# Substitutions in a nanobody against a Halobaculum oxidoreductase

The target is a molybdopterin-dependent oxidoreductase from Halobaculum, or possibly one domain of it: MDRERIEREYLCASGERWGGVWRGVPVAAVLEEVAIGEDGGATHLRVAAAGDYAVCVPVATAMEAHLAVERDGDVLPSERGPRFLARVDAGKTVKAVRELELLRLDPSEDPQDYENLGY

The starting binder is this nanobody: QVQLQESGGGLVQAGGSLRLSCTTSGFTIIIAPQSWFRQAPGEEREFVGAIDWLDGSTDYADSVKGRFTISRDNAKNTFYLQMNSLKTEDTAVYYCARGAFFGRNEEYAVWGQGTQVTVSS

Co-folded model of the target and the binder:
């Protein structure tokens, strides 16, 4: 899978800014290598870290996302990488991603039921 | 919740071959090293081998190097352990696992239920 350069910064609720120049693989490319969703029914992507932290994003958000493996020219250590980078709040940029799961949610279902944000 | 399921175990004659499979449930894609471990009765669980998620590089325990091969099929969300030139010492319950780190680190590992491999002389 080809890596892409991503320039991205986030603003935390604390007011602190962080980010950099990242390199990573597009989530769309990872999903294309797996034939699981051939009927096109997926609505969301669940993104899970080591240690049970997980977020659930709409598939449209996921298709623009990256799994970053480098930051500012440095390889991310295993406790931080790969990192999920997307157009989401800073707290949903999942570190140390270990699983991606395509989900088919009915309109009546709540994506938050598929998350674990540590509280 | 991801679940791992091993299959392909059984009874085999020394010098023979088996292929174990590890399948991940649902539409889950593993972004972590995928590993095999084994445990014989009365012994501690030992590392057999692992394959990296990004570049497919592999690492093996010395006791199986040259005889065992790990491979994966991303389209089927499945990884395999091909076991050749089996010895009675290979008799064990074989577990697939997803590790947090490449190699022998078991922190945050998700484990399958295990499949018995018995090698008879």
């Amino acid at each position: 899978m080809d890596r892409e350069r991503i320039e991205r910064e986030y603003l935390c609720a604390s007011g602190e800014r962080w980010g950099g120049v990242w390199r990573g693989v597009p989530v769309a490319a990872v999903l294309e290598e797996v034939a699981i969703g051939e009927d096109g029914g997926a609505t969301h992507l669940r993104v899970a870290a080591a240690g049970d932290y997980a977020v659930c994003v709409p598939v449209a958000t996921a298709m623009e996302a990256h799994l970053a493996v480098e930051r500012d020219g440095d390889v991310l250590p295993s406790e931080r990488g790969p990192r999920f980078l997307a157009r989401v709040d800073a707290g949903k940029t999942v570190k140390a991603v270990r699983e991606l799961e395509l989900l088919r949610l009915d309109p009546s279902e709540d994506p938050q039921d598929y998350e674990n944000l540590g509280y | 919740q991801v679940q791992l399921q091993e299959s392909g175990g059984g009874l085999v004659q020394a010098g023979g071959s088996l292929r174990l499979s590890c399948t991940t449930s649902g539409f889950t894609i593993i972004i972590a090293p995928q590993s095999w471990f084994r445990q014989a009765p009365g012994e501690e669980r030992e590392f057999v081998g692992a394959i990296d998620w990004l570049d497919g590089s592999t690492d093996y325990a010395d006791s199986v190097k040259g005889r065992f091969t790990i491979s994966r099929d991303n389209a089927k969300n499945t990884f395999y352990l091909q076991m050749n030139s089996l010895k009675t010492e290979d008799t064990a319950v074989y577990y697939c696992a997803r590790g947090a780190f490449f190699g022998r680190n078991e922190e945050y590992a998700v484990w399958g239920q295990g499949t018995q491999v018995t090698v008879s002389s």

Residues are numbered sequentially along each chain, not by an antibody scheme. The site centres on a target strand containing Arg98, Glu99 and Leu100, with the nonpolar Val34, Ile36, Leu67 and Pro82 nearby. The binder's CDR1 loop pairs with this strand through backbone hydrogen bonds, CDR2 touches target Pro82, and CDR3 reaches target Ala50, Gly51 and Glu99. All structures and outcomes here are model predictions, untested by experiment. Each step modifies the incumbent, the best design so far.

Step 1. Arg98→Lys in the binder's CDR3 leaves predicted affinity about unchanged, and the incumbent stays. The arginine forms a salt bridge with target Glu99, whereas lysine keeps the charge but finds no lasting contact. That ion pair seems to contribute little at this stage.

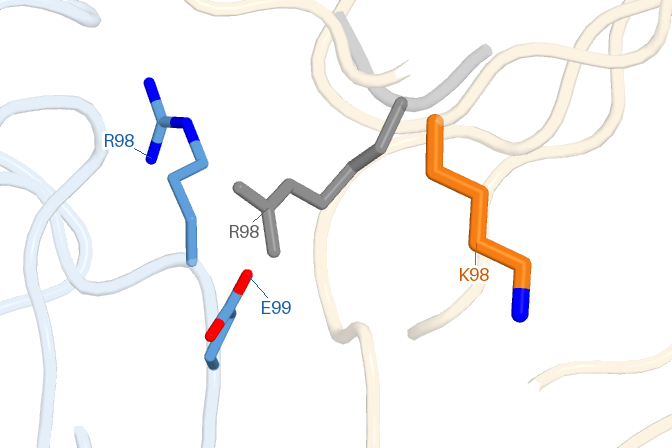
Binder Arg98→Lys, with the old side chain in gray, the new one in orange, and target Arg98 and Glu99 in blue. Throughout, dashed lines are the polar contacts of just the one model drawn; the discussion ignores those that don't recur across predictions.

Step 2. Ile31→Phe in CDR1 is predicted to impair binding. Isoleucine nestles among target Leu67, Pro82, Val97, Arg98 and Leu100, sharing a backbone hydrogen bond with that arginine. The variant cannot be placed reliably, perhaps because a rigid ring is too large for this space.

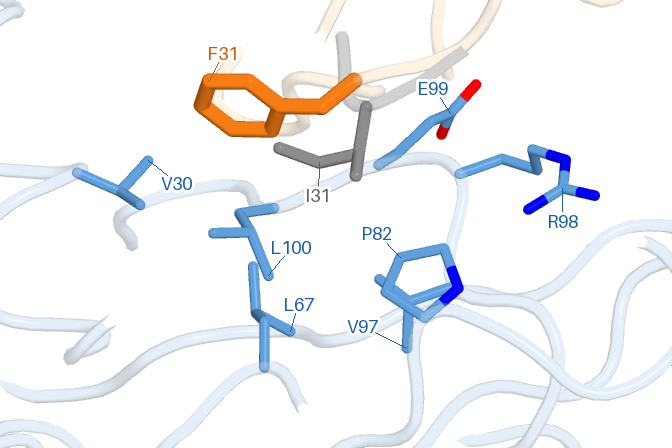
Ile31→Phe laid onto the earlier pose, among target residues including Leu67, Pro82, Val97 and Leu100.

Step 3. Val110→Arg in CDR3 scores about level with the incumbent and is not kept. Valine has no stable contact, while arginine makes a salt bridge with target Glu99. The attraction may only just repay the cost of taking both charges out of water.

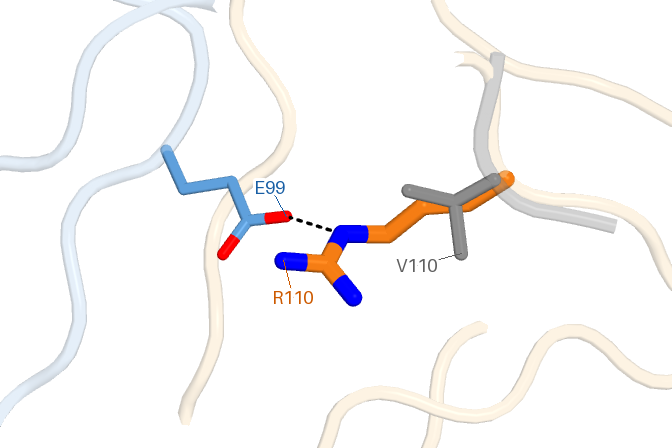
Val110→Arg beside target Glu99.

Step 4. With Ala32→Trp in CDR1, predicted affinity decreases. Alanine's methyl group rests against target Arg98, and with the much larger indole the binder's position becomes uncertain. Crowding is a plausible cause.

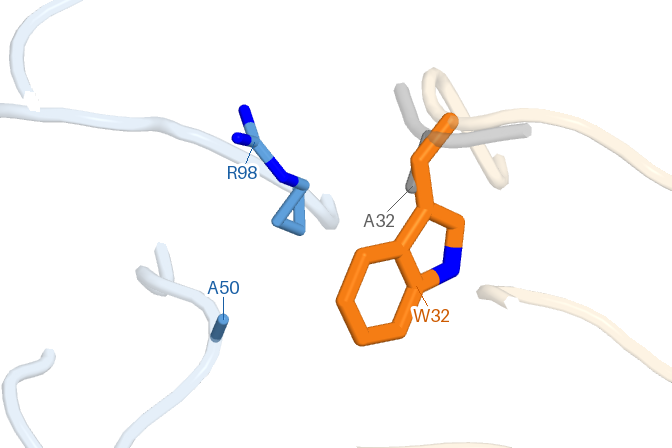
Ala32→Trp with target Ala50 and Arg98.

Step 5. Phe101→Asp in CDR3 is predicted to improve binding and is carried forward. Phenylalanine only grazes target Ser78 and Arg98, and aspartate has no persistent partner, so direct contacts do not explain the gain. A charged group may simply suit this position better than a poorly buried ring.

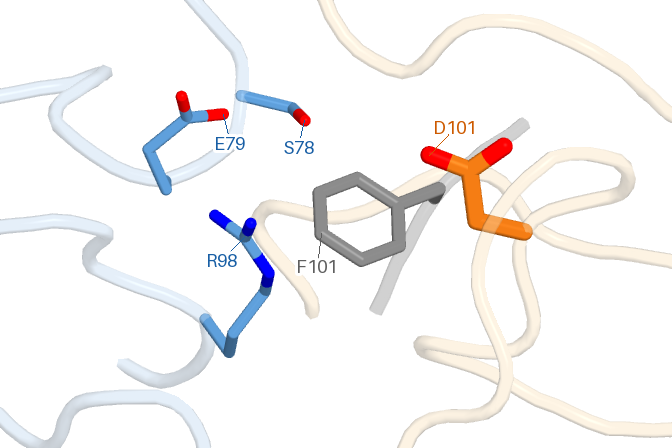
Phe101→Asp with target Ser78, Glu79 and Arg98.

Step 6. Ser57→Arg in CDR2 scores below the new incumbent. Neither side chain holds on to the target, but a backbone hydrogen bond between binder Phe27 and target Leu102 disappears. The effect appears to be indirect.

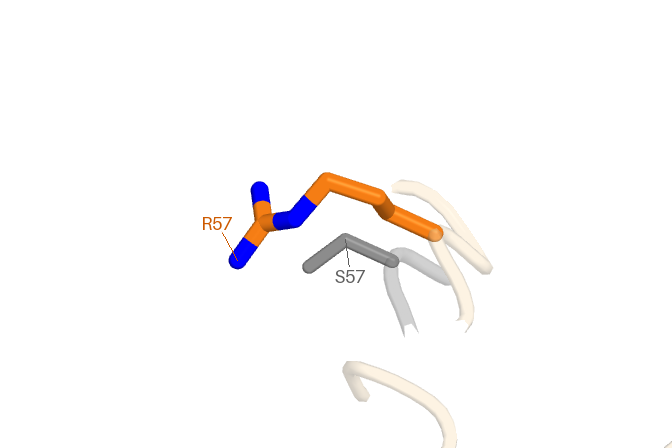
Ser57→Arg, with no target residue near enough to draw.

Step 7. Phe27→Val/Tyr108→Thr is predicted to impair binding. In CDR1, Phe27 lies against target Ile36, Gly37 and Leu102 and bonds to the Leu102 backbone, whereas valine touches only target Glu101. In CDR3, threonine gives up the tyrosine's contact with target Ala50 and Gly51. Losing either broad aromatic surface could account for the result.

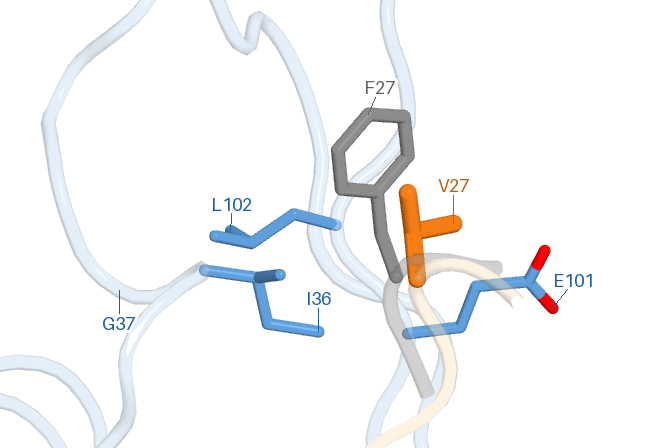
Phe27→Val with target Ile36, Gly37, Glu101 and Leu102.

Step 8. Predicted affinity increases with Thr28→Asp in CDR1, which joins the incumbent. The binder shifts, taking residue 28 from target Glu99 to Glu101, and binder Ile29 switches its backbone hydrogen bond from target Leu100 to Leu102. Aspartate and glutamate should repel each other, so the gain may come from the loop's new alignment along the strand.

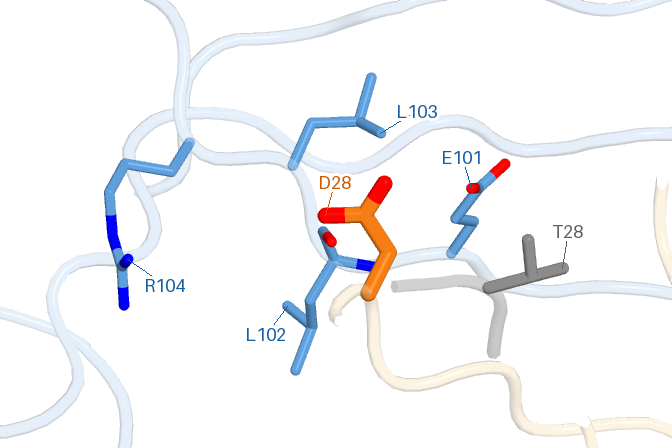
Thr28→Asp, with the old binder laid onto the new pose, beside target Glu101, Leu102, Leu103 and Arg104.

Step 9. Trp53→Tyr in CDR2 scores far below the incumbent. Tryptophan here covers target Val97 through Leu100, while tyrosine lies against target Met1 and Val30 in a shifted pose. Binder Ile29 returns to its earlier backbone partner, target Leu100. The smaller, more polar ring may be unable to support the new alignment.

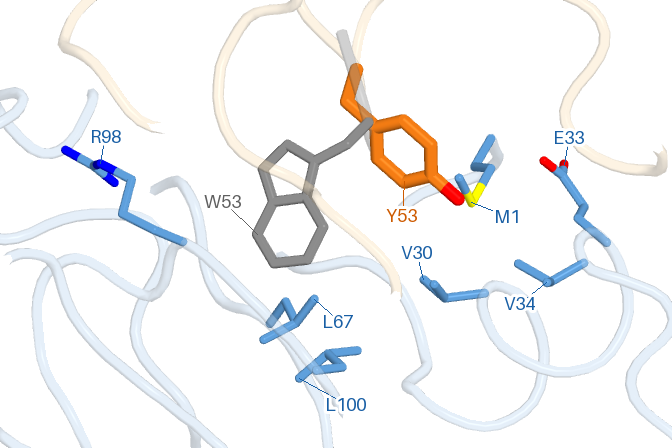
Trp53→Tyr with target residues including Met1, Val30, Arg98 and Leu100.

Step 10. Ala32→Leu/Pro33→Asn in CDR1 is predicted to improve binding greatly, and both substitutions are kept. Alanine touched target Glu99; in the rearranged complex, leucine sits against target Val97 and Arg98 and forms a backbone hydrogen bond with the latter. Asparagine keeps proline's contact with that arginine, and binder Asp28 leaves target Glu101 and bonds to the Leu102 backbone. Leucine may add nonpolar surface without tryptophan's bulk, and removing proline may free the loop to pair with the strand, but their shares cannot be separated.

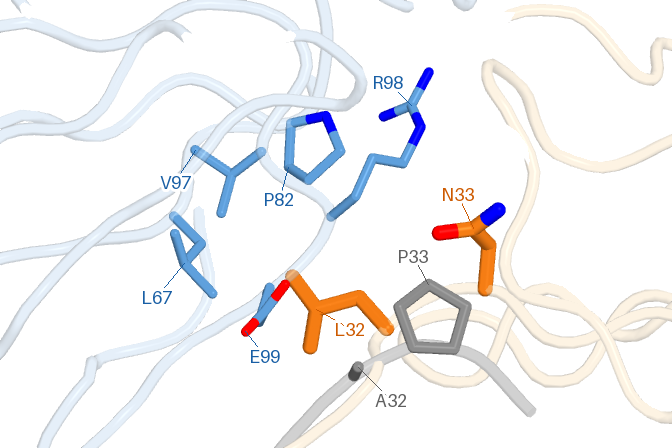
Ala32→Leu/Pro33→Asn with target Leu67, Pro82, Val97, Arg98 and Glu99.

Step 11. With Ile30→Leu/Gly99→Gln, predicted affinity decreases sharply. In CDR1, Ile30 fits against target Val34 and Ile36 and pairs with the Leu100 backbone, but leucine meets only target Glu99 as the binder moves. In CDR3, glycine brushes target Ala50 and Arg98, and glutamine makes no stable contact. Either the altered branching or the added bulk could be responsible.

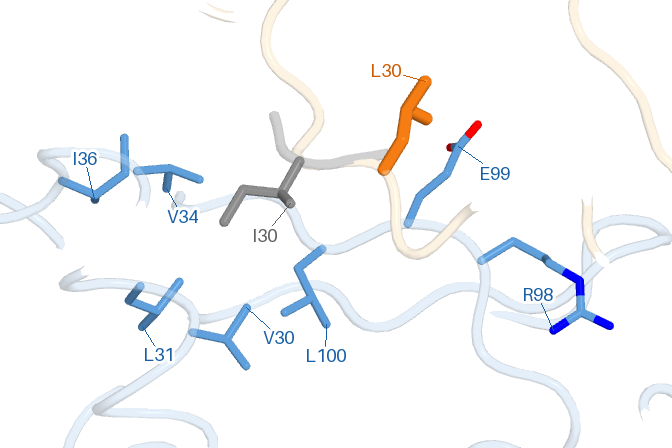
Ile30→Leu with target residues including Val34, Ile36, Glu99 and Leu100.

Step 12. Ala100→Phe in CDR3 is predicted to impair binding severely. The alanine backbone hydrogen-bonds to target Arg98, while the variant has no dependable placement. A backbone so near the target probably leaves little room for a ring.

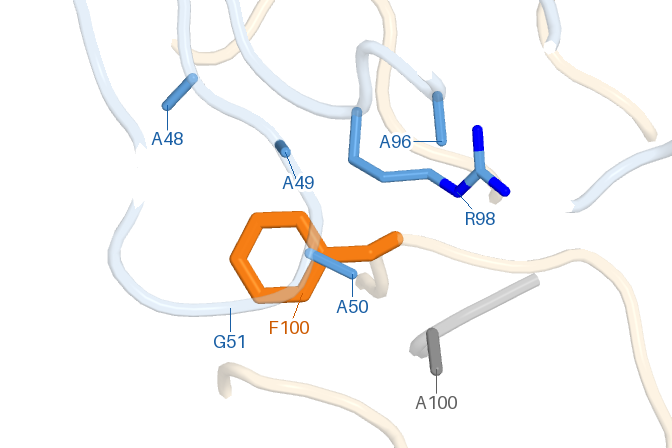
Ala100→Phe laid onto the earlier pose, with target residues including Ala49, Ala50, Gly51 and Arg98.

Step 13. Asp28→Thr, a return to the starting residue, scores far below the incumbent. Aspartate now touches target Ile36, pairs with the Leu102 backbone and forms a salt bridge with target Arg104. Threonine keeps none of these and ends up against target Glu99 in a shifted pose. The negative charge likely helps anchor this end of CDR1.

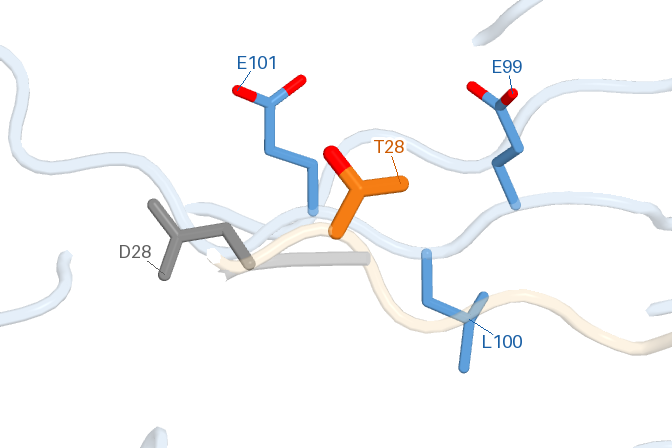
Asp28→Thr, with the old binder laid onto the new pose, beside target Glu99, Leu100 and Glu101.

Step 14. Ile29→Trp/Ala100→Trp brings a large decrease in predicted affinity. In the incumbent, Ile29 lies across target Glu99 and Glu101, and the Ala100 backbone bonds to target Arg98. With two tryptophans, no reliable arrangement emerges. Crowding at binder position 100 would agree with step 12, leaving the effect of Trp29 alone unknown.

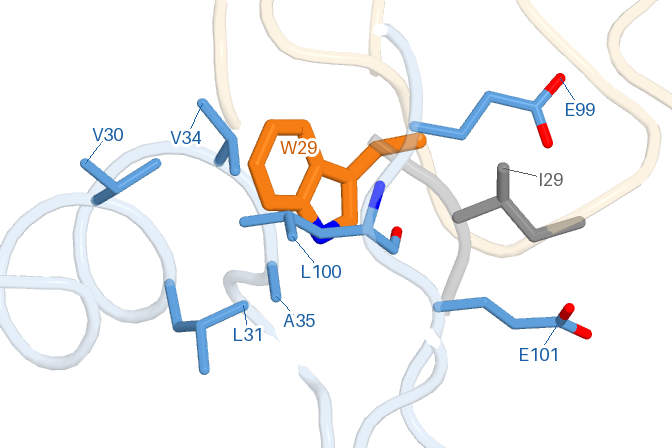
Ile29→Trp with target residues including Val34, Glu99, Leu100 and Glu101.

Step 15. Phe102→Asp in CDR3 is predicted to impair binding strongly. Neither residue has a lasting target contact, although binder Ile31 loses touch with target Glu99 and binder Asp28 nears the like-charged target Glu101. These changes hardly explain so large a loss; the ring may support the nanobody's own loop. The same substitution next door helped in step 5, so neighbouring positions need separate judgments.

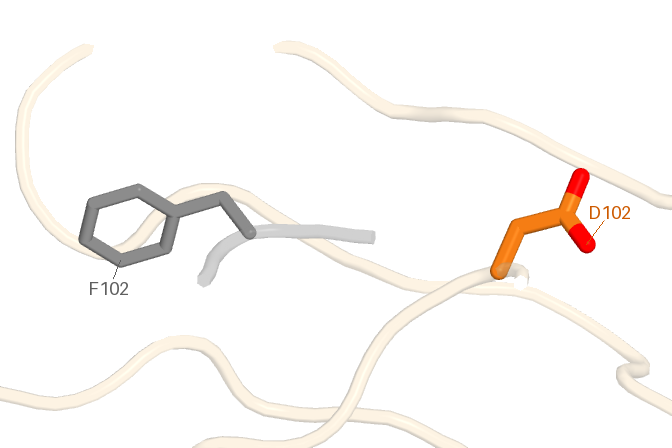
Phe102→Asp, with the old binder laid onto the new pose and no target residue close enough to show.

Step 16. Asp28→Tyr/Ile29→Tyr scores below the incumbent. Tyr28 retains the backbone bond with target Leu102 but loses the Ile36 contact and the Arg104 salt bridge. Tyr29 still lies across target Glu99 and Glu101 and adds a hydrogen bond to Glu99, while binder Asp101 gains a salt bridge with target Arg98. These additions apparently fall short of replacing what is lost.

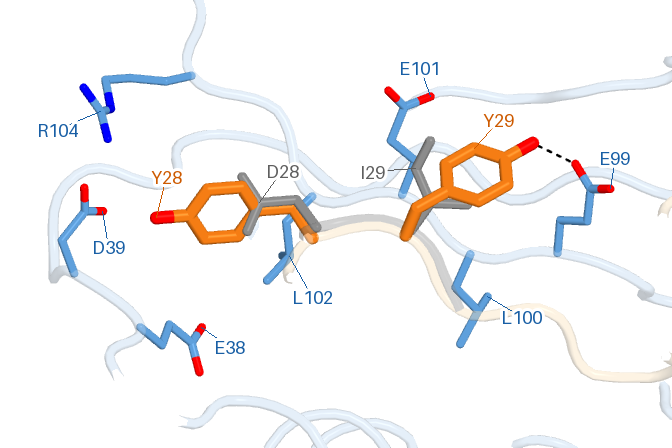
Asp28→Tyr/Ile29→Tyr with target residues including Glu99, Glu101, Leu102 and Arg104.

Step 17. Predicted affinity decreases steeply with Asn33→Asp in CDR1. Asparagine rests against target Arg98, but aspartate, despite its complementary charge, makes no stable contact. The binder shifts, and its Asp28 loses the bond to target Leu102 and approaches target Glu99 and Glu101. Since the two side chains are nearly the same size, the new charge or the lost amide is the likely cause.

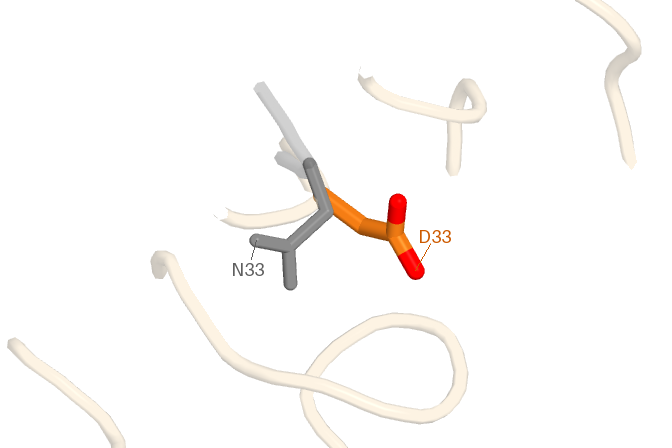
Asn33→Asp, with the old binder laid onto the new pose and no target residue within drawing range.

Step 18. Asp28→Leu scores far below the incumbent. Aspartate engages target Ile36, Leu102 and Arg104, whereas the leucine variant cannot be positioned with confidence. Like threonine and tyrosine, leucine has no charge to offer target Arg104, which suggests that this salt bridge matters.

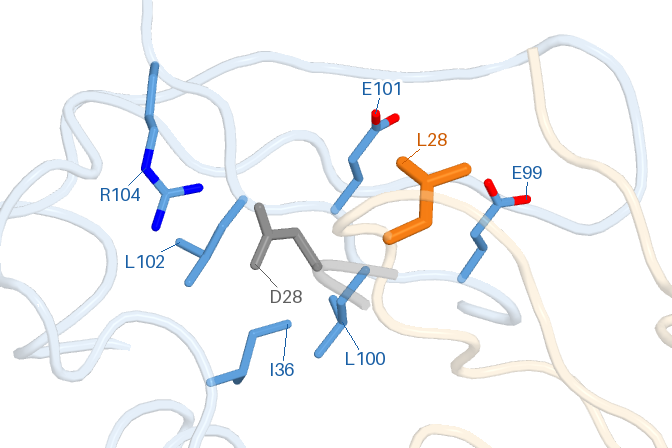
Asp28→Leu laid onto the earlier pose, with target residues including Ile36, Leu102 and Arg104.

The best design is the incumbent from step 10, which carries Thr28→Asp/Ala32→Leu/Pro33→Asn/Phe101→Asp. It scores far above the starting nanobody, and its interface is predicted with confidence.

Its sequence is: QVQLQESGGGLVQAGGSLRLSCTTSGFDIIILNQSWFRQAPGEEREFVGAIDWLDGSTDYADSVKGRFTISRDNAKNTFYLQMNSLKTEDTAVYYCARGADFGRNEEYAVWGQGTQVTVSS

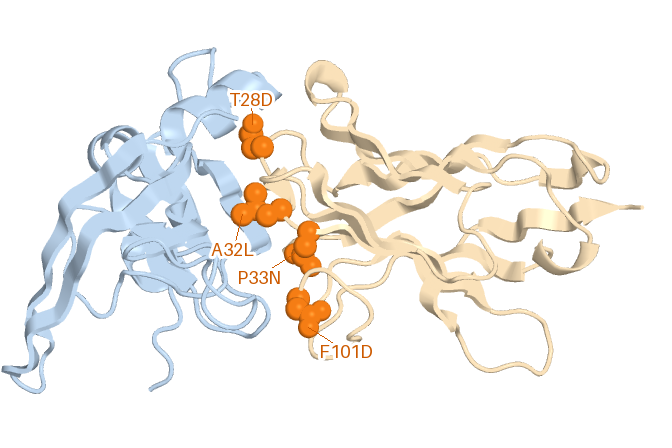
The whole final complex, with the target in pale blue, the binder in pale orange and the side chains that differ from the start as orange spheres.

Against this target, the predictions favor a CDR1 that runs along the strand, with binder residues 28, 30 and 32 making backbone hydrogen bonds to target Leu102, Leu100 and Arg98 respectively. The favored loop has an acidic Asp28 facing target Arg104, a branched Ile30 against target Val34 and Ile36, an aliphatic Leu32 against target Val97, and a neutral Asn33 beside target Arg98. The evidence for Ile30 and Leu32 comes from paired substitutions.

Around that loop, the predictions favor a large aromatic at binder position 53, where tryptophan finally rests on target Met1 and the helix bearing Val30 and Val34. They also favor a small Ala100 in CDR3, followed by Asp101 and Phe102, although those last two lack stable target contacts. Binder Leu54 covers target Leu67 and Pro82, and binder Tyr108 covers target Ala50 and Gly51.

The predictions argue against bulky rings at binder positions 31, 32 and 100, acids at 33 and 102, arginine at 57, and loss of the charge at 28. Adding or removing a salt bridge to target Glu99 makes little difference in the starting design, so a charge pair is best judged by whether it also helps keep CDR1 aligned with the strand.